# Shaping a Minibinder for the Flagellar Chaperone FliS

A lone tryptophan sits in the last helix of FliS, a flagellar export chaperone from Domibacillus. Its broad ring belongs to a largely helical site where nonpolar side chains lie among charged ones. An 80-residue minibinder meets this site with three helices and a long loop between the second and third.

Target sequence: MNRKQAREMYVQNAIATASPVEMASLLLQESIKCMKKAKVSMEGSNRFEQNLHLKRAQQCIMEIVPFLNEKTKEGQSVSIVYRRINAMLVEANVKSDLVLIDEAERMVSSLYQAWQDSRKPQ

Starting binder: DRERDELADRLLAVAARLEAVERRRREDPDDDDDDEDRLIEELIEVLVEIAPGGNDLIFPDDGSPATRRAFRRVARLLRR

This is the structural model for those sequences.
Amino acid sequence: MNRKQAREMYVQNAIATASPVEMASLLLQESIKCMKKAKVSMEGSNRFEQNLHLKRAQQCIMEIVPFLNEKTKEGQSVSIVYRRINAMLVEANVKSDLVLIDEAERMVSSLYQAWQDSRKPQ
Amino acid sequence: DRERDELADRLLAVAARLEAVERRRREDPDDDDDDEDRLIEELIEVLVEIAPGGNDLIFPDDGSPATRRAFRRVARLLRR
């Protein structure tokens, strides 16, 4: 089994058992990876790779929004946060702004940890 | 309990302030929006404290066909 096939099997198994919060966690984890790659690309002045990684990070974040509970203030508030993070990534890409990516990554990481903690029984 | 009620009250207060910021920007587009970033950070802090035990309020698991389509879309996105 090659690396691509192993990743596909891992993702398919995660999807088959995932709850919505687990799906959101997977998307945030991927978004964080993409933001780190975008920072490396930006430091190396590689605009093509910078744009590729930031657009994927944005896509991962915005794919979470349809899973949110639109009927609660909690779900609406999470949606607001993700939309703001997306706007920050758009601006970071246009301006090649490392500080905006760092801030967006910090916000995503905080939500990622919160979702991990919400899965644990208390 | 009292802590959950206080968190819910903070969430509503932050959301109301964000709505007011957006309204002011529609009325005066030159208005400074530095308050928006601070309010977003406060919103995140409240959500982090709500998340334990608040999972269903944020992420309903309704098993709908729309949710399943979204899961398949996410699977395709993550295969890279």

All structures and binding effects described here are computed, not measured. Each candidate is made from, and compared with, the best design so far, called the baseline.

## L11->M

With L11->M, the binder is predicted to be on par with the baseline. In binder helix 1, both leucine and methionine rest against target K73, E74 and S77. Their similar bulk and nonpolar character seem to make them interchangeable here, and L11 stays.

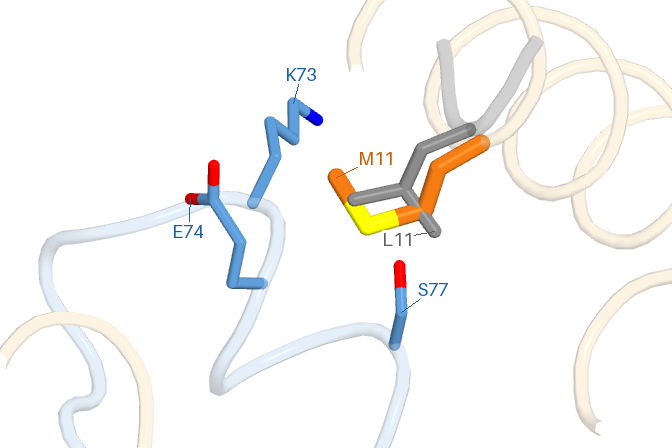
L11->M is shown with the old side chain in gray, the new one in orange, and target K73, E74 and S77 in blue. The close-ups each come from a single predicted structure, whose polar contacts are dashed; the text follows the consensus of the predictions, so the two can differ.

## F59->I + L78->A

The binder bearing F59->I + L78->A is expected to stick far worse than the baseline. In the baseline, loop residue F59 nestles among target P20, V21, A24, F67, L68 and W115, while L78 in binder helix 3 meets target L26, L27 and E30.

The candidate cannot be placed reliably, so its contacts are unknown. Losing nonpolar bulk at both sites is a plausible cause, but neither mutation can be singled out. Both are discarded.

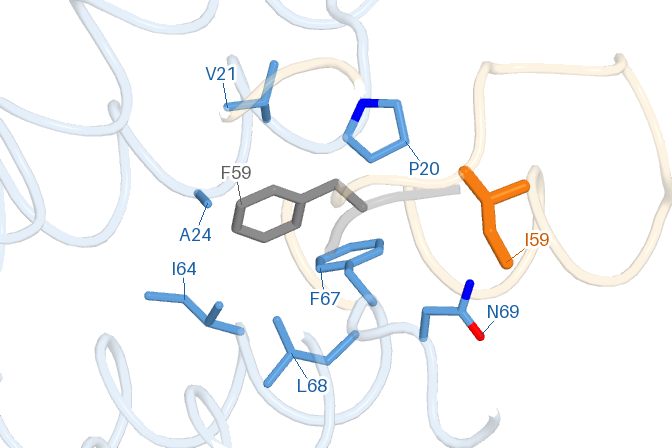
F59->I is overlaid on the earlier design's pose, among target P20, V21, A24, F67 and L68.

## P60->H + F71->E

For P60->H + F71->E, the computed result is a gain in binding over the baseline. Binder loop residue P60 only leans on target N69. Histidine keeps that contact, hydrogen-bonds to the backbone of target P66 and L68, and pairs backbone to backbone with target F67. Proline lacks a backbone NH, so replacing it may help the loop make such bonds.

In binder helix 3, E71 retains the phenylalanine's contacts with target M23 and F67 but gives up A18, S19 and P20. The separate effects are unknown, and both mutations enter the baseline.

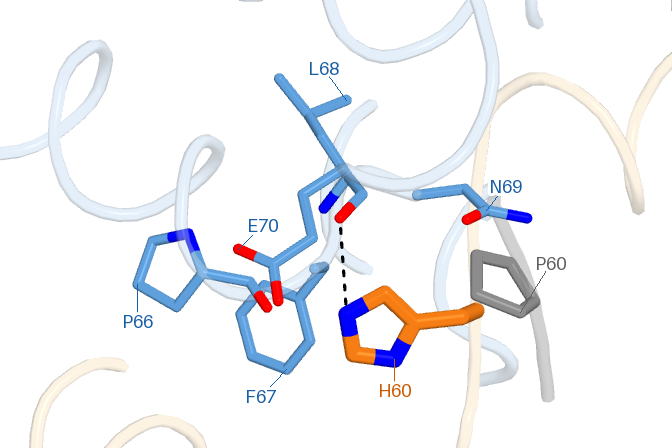
P60->H is shown beside the target segment from P66 to E70.

## R79->L

R79->L leaves predicted affinity about unchanged. Near the binder's C terminus, arginine only grazes target Q12, whereas leucine lies against E8, V11 and Q12. Meanwhile, binder F59 loses touch with target F67, and binder H60 with target L68. These changes may cancel, and R79 is retained.

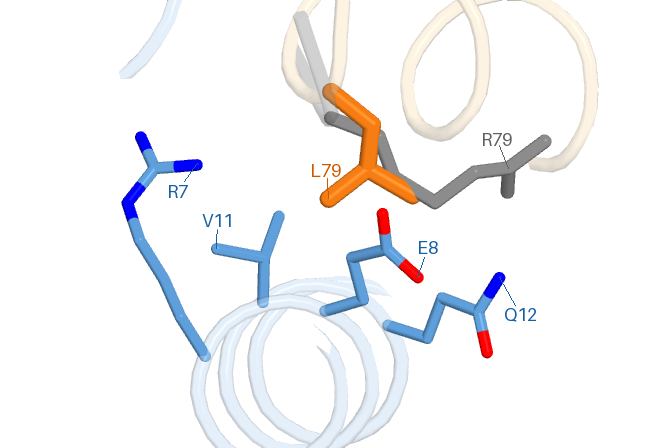
R79->L is shown with target R7, E8, V11 and Q12.

## L78->V

The calculations indicate that L78->V disfavors complex formation relative to the baseline. At the end of binder helix 3, leucine touches target L27 and E30, while valine touches L26 and E30. The shorter, beta-branched valine may fill the space less well and is generally less suited to a helix. Although binder L77 gains contact with target E63, the mutation is dropped.

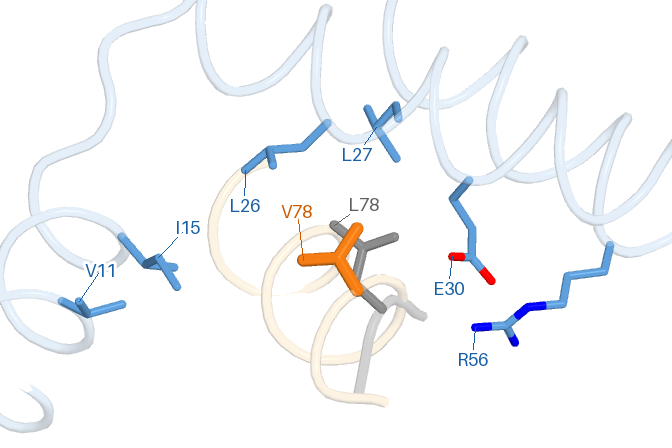
L78->V is shown near target I15, L26, L27 and E30.

## E36->I + L77->R

Against the baseline, the predicted binding outcome for E36->I + L77->R is a loss. In binder helix 2, isoleucine settles against target R84, which glutamate only brushed. In helix 3, arginine gives up leucine's packing with target R56 and C60, adding a hydrogen bond to Q59 and a salt bridge to E63.

The arginine also brings positive charge near target R56, and binder L78 parts from target L27. Repulsion and lost packing may outweigh the new polar bonds, though the mutations are not tested separately. Neither is kept.

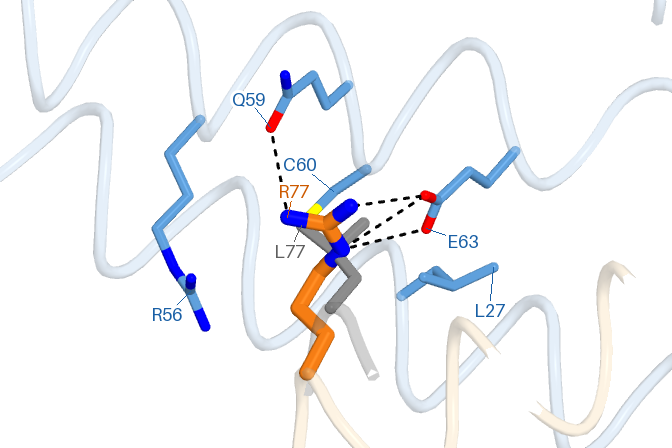
L77->R is shown with target R56, Q59, C60 and E63.

## L57->A

L57->A is predicted to give a poorer binder than the baseline. At this binder loop position, alanine preserves both the backbone hydrogen bond to target T72 and the contact with E74, so the local contacts do not explain the result. Binder H60 does lose its hydrogen bond to target L68, which could reflect a shift in the loop. Leucine remains.

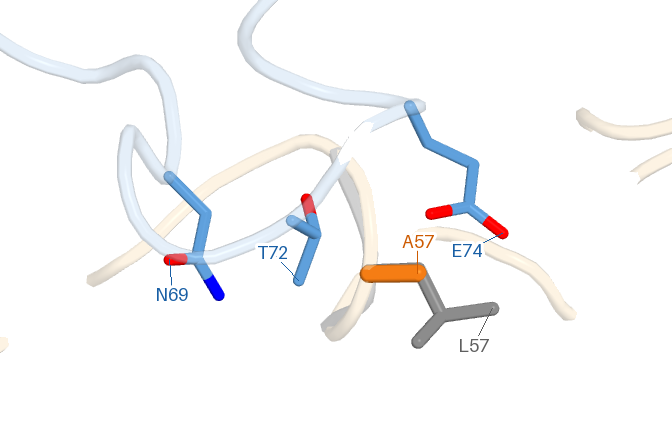
L57->A is shown beside target N69, T72 and E74.

## I58->M

The binder bearing I58->M is expected to stick about as well as the baseline. Methionine keeps this loop residue's backbone pairing with target N69 and its packing against V78 and W115, and also reaches E74. Losses elsewhere, including binder A51's contact with target W115, may offset the added reach. The baseline is unchanged.

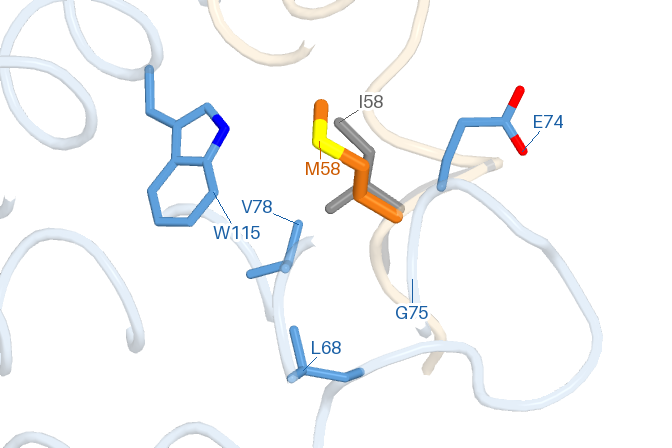
I58->M is shown among target L68, E74, V78 and W115.

## F59->N + R79->V

For F59->N + R79->V, the computed result is a large loss of binding relative to the baseline. In the binder loop, asparagine hydrogen-bonds to the backbone of target F67 and L68 but abandons the ring's nonpolar contacts, including P20, V21, A24 and W115. Binder A51 also separates from target A114 and W115.

Near the binder's end, V79 trades a glancing contact with target Q12 for packing against E8 and V11, much as the tolerated leucine did. Suspicion therefore falls on the missing ring, whose burial hydrogen bonds seem unable to replace. Both mutations are rejected.

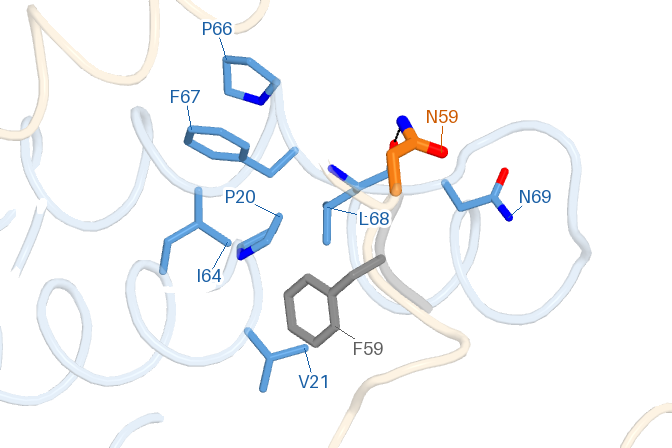
F59->N is shown with target P20, V21, F67, L68 and N69.

## D56->Y

D56->Y keeps modelled affinity roughly where it is. The binder's loop aspartate makes a backbone hydrogen bond to target N69, which tyrosine merely skims. The ring finds no real packing surface, and contacts elsewhere show both gains and losses. D56 stays.

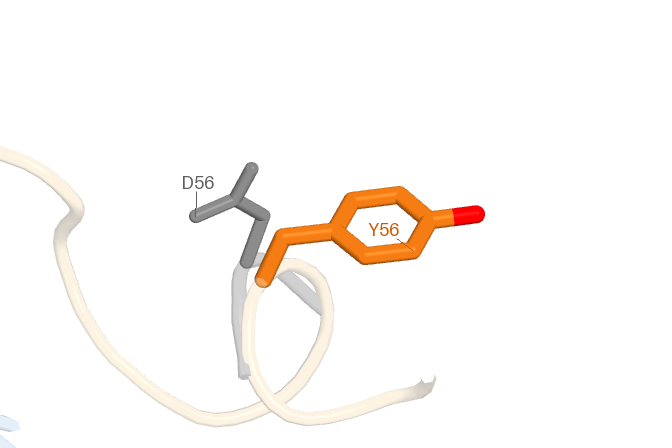
D56->Y is shown with no target residue close enough to be drawn.

## A15->V

The calculations indicate that A15->V favors complex formation compared with the baseline. Alanine in binder helix 1 has no consistent contact with the target, and valine only just reaches target S77. Binder E41 also gains contact with target M107. The extra bulk might adjust how the binder's helices sit, but direct contacts explain little. V15 is carried forward.

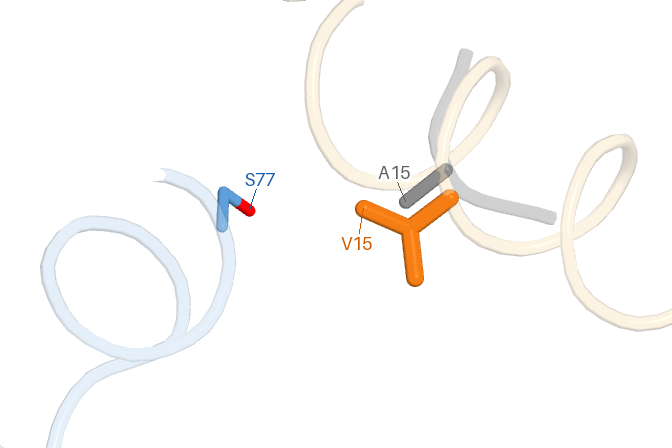
A15->V is shown next to target S77.

## D37->N

Against the baseline, the predicted binding outcome for D37->N is a gain. In binder helix 2, aspartate forms a salt bridge with target R84. Asparagine instead hydrogen-bonds to target R84 and E103 and rests on M88, while binder E36 takes over the salt bridge.

A neutral amide can both donate and accept hydrogen bonds, which probably suits a position between opposite charges. N37 joins the baseline.

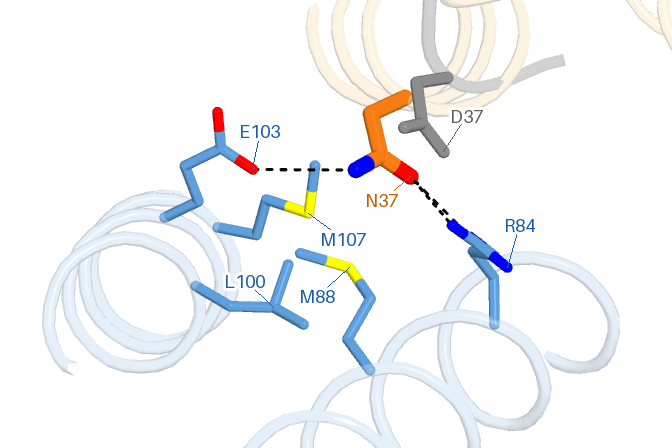
D37->N is shown among target R84, M88, E103 and M107.

## L78->V on the updated baseline

L78->V is predicted to make a poorer binder in this setting too. Here the helix 3 leucine spans target I15, L26, L27 and E30, and valine holds only I15. Binder N55 and R80 also lose hydrogen bonds to target S118 and Q59, respectively. The repeated result suggests that leucine's reach matters, and L78 stays.

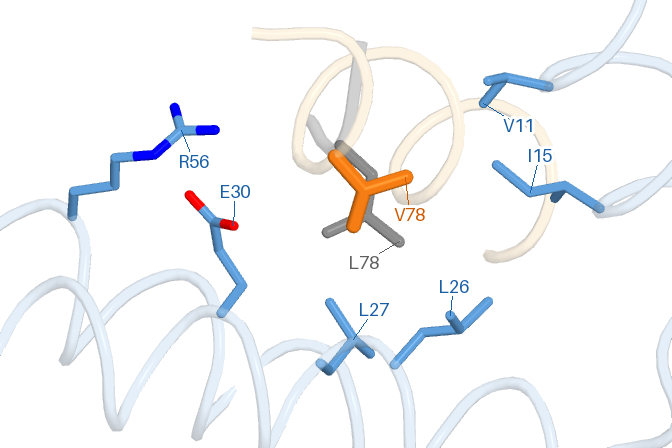
L78->V is shown with target V11, I15, L26, L27 and E30.

## L47->I + N55->L + D62->A

The binder bearing L47->I + N55->L + D62->A is expected to stick better than the baseline. In binder helix 2, I47 keeps leucine's contacts with target S77 and V78 and adds W115. In the binder loop, L55 exchanges a hydrogen bond to target S118 for packing against V21, W115 and S118. Binder A62 lightly touches target P20, where aspartate had no lasting contact.

Fuller nonpolar cover around the tryptophan is a reasonable explanation, even though some loop hydrogen bonds disappear. No single mutation can be credited, and all three are adopted.

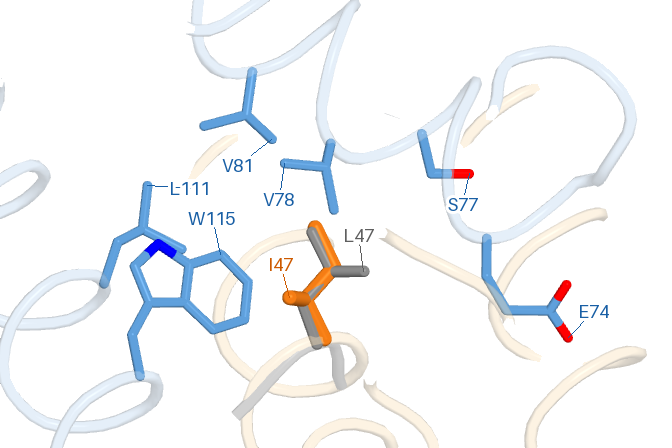
L47->I is shown with target S77, V78, V81 and W115.

## A20->R + I40->A

For A20->R + I40->A, computed binding is about level with the baseline. Position 20 in binder helix 1 makes no persistent target contact with either side chain. In helix 2, alanine still touches target R84 but loses isoleucine's contacts with V81 and M107. The contacts do not explain why this is tolerated. Neither mutation is kept.

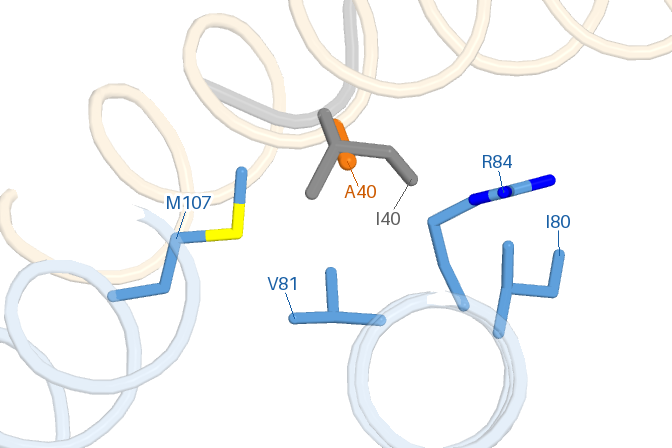
I40->A is shown near target I80, V81, R84 and M107.

## L18->A + T67->A

L18->A + T67->A lowers predicted affinity. In binder helix 1, shortening L18 removes a faint contact with target I80. In helix 3, T67 sits against target F67, which alanine scarcely reaches. Either reduced cover of that ring or looser packing within the binder could be responsible, and the baseline stands.

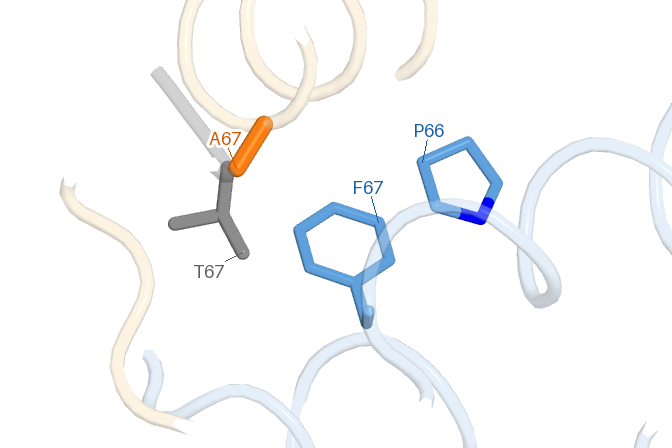
T67->A is shown beside target P66 and F67.

## The resulting design

The best design carries A15->V + D37->N + L47->I + N55->L + P60->H + D62->A + F71->E. It is predicted to bind far better than the starting binder, and its interface is modelled with confidence.

Final binder: DRERDELADRLLAVVARLEAVERRRREDPDDDDDDENRLIEELIEVIVEIAPGGLDLIFHDAGSPATRRAERRVARLLRR

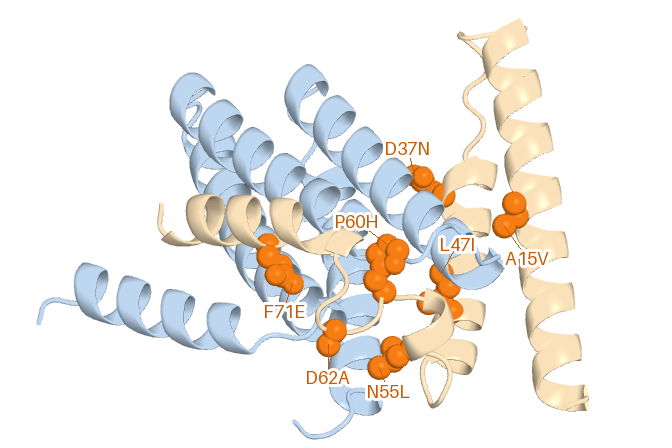
The final complex is shown with the target in pale blue, the binder in pale orange, and side chains that differ from the start as orange spheres.

## What FliS asks of a binder

The predictions favor nonpolar side chains gathered around target W115, supplied by binder I47, A51, L55, I58 and F59. An aromatic ring at binder position 59 appears especially valuable: both candidates lacking it fare far worse, although each carries another mutation. The favored loop also keeps leucine at 57 and uses the backbones of 58 and 60 to pair with target N69 and F67.

In binder helix 1, valine is preferred to alanine at 15. In helix 2, a neutral amide at 37 suits the space between target R84 and E103. Helix 3 does better with leucine than valine at 78, and paired mutations tentatively support keeping T67 and L77.

The predictions argue against shrinking binder positions 57, 59 and 78 and, less firmly, against adding positive charge beside target R56. Added contacts alone, as at binder positions 58 and 79, bring no expected advantage when others are lost in exchange.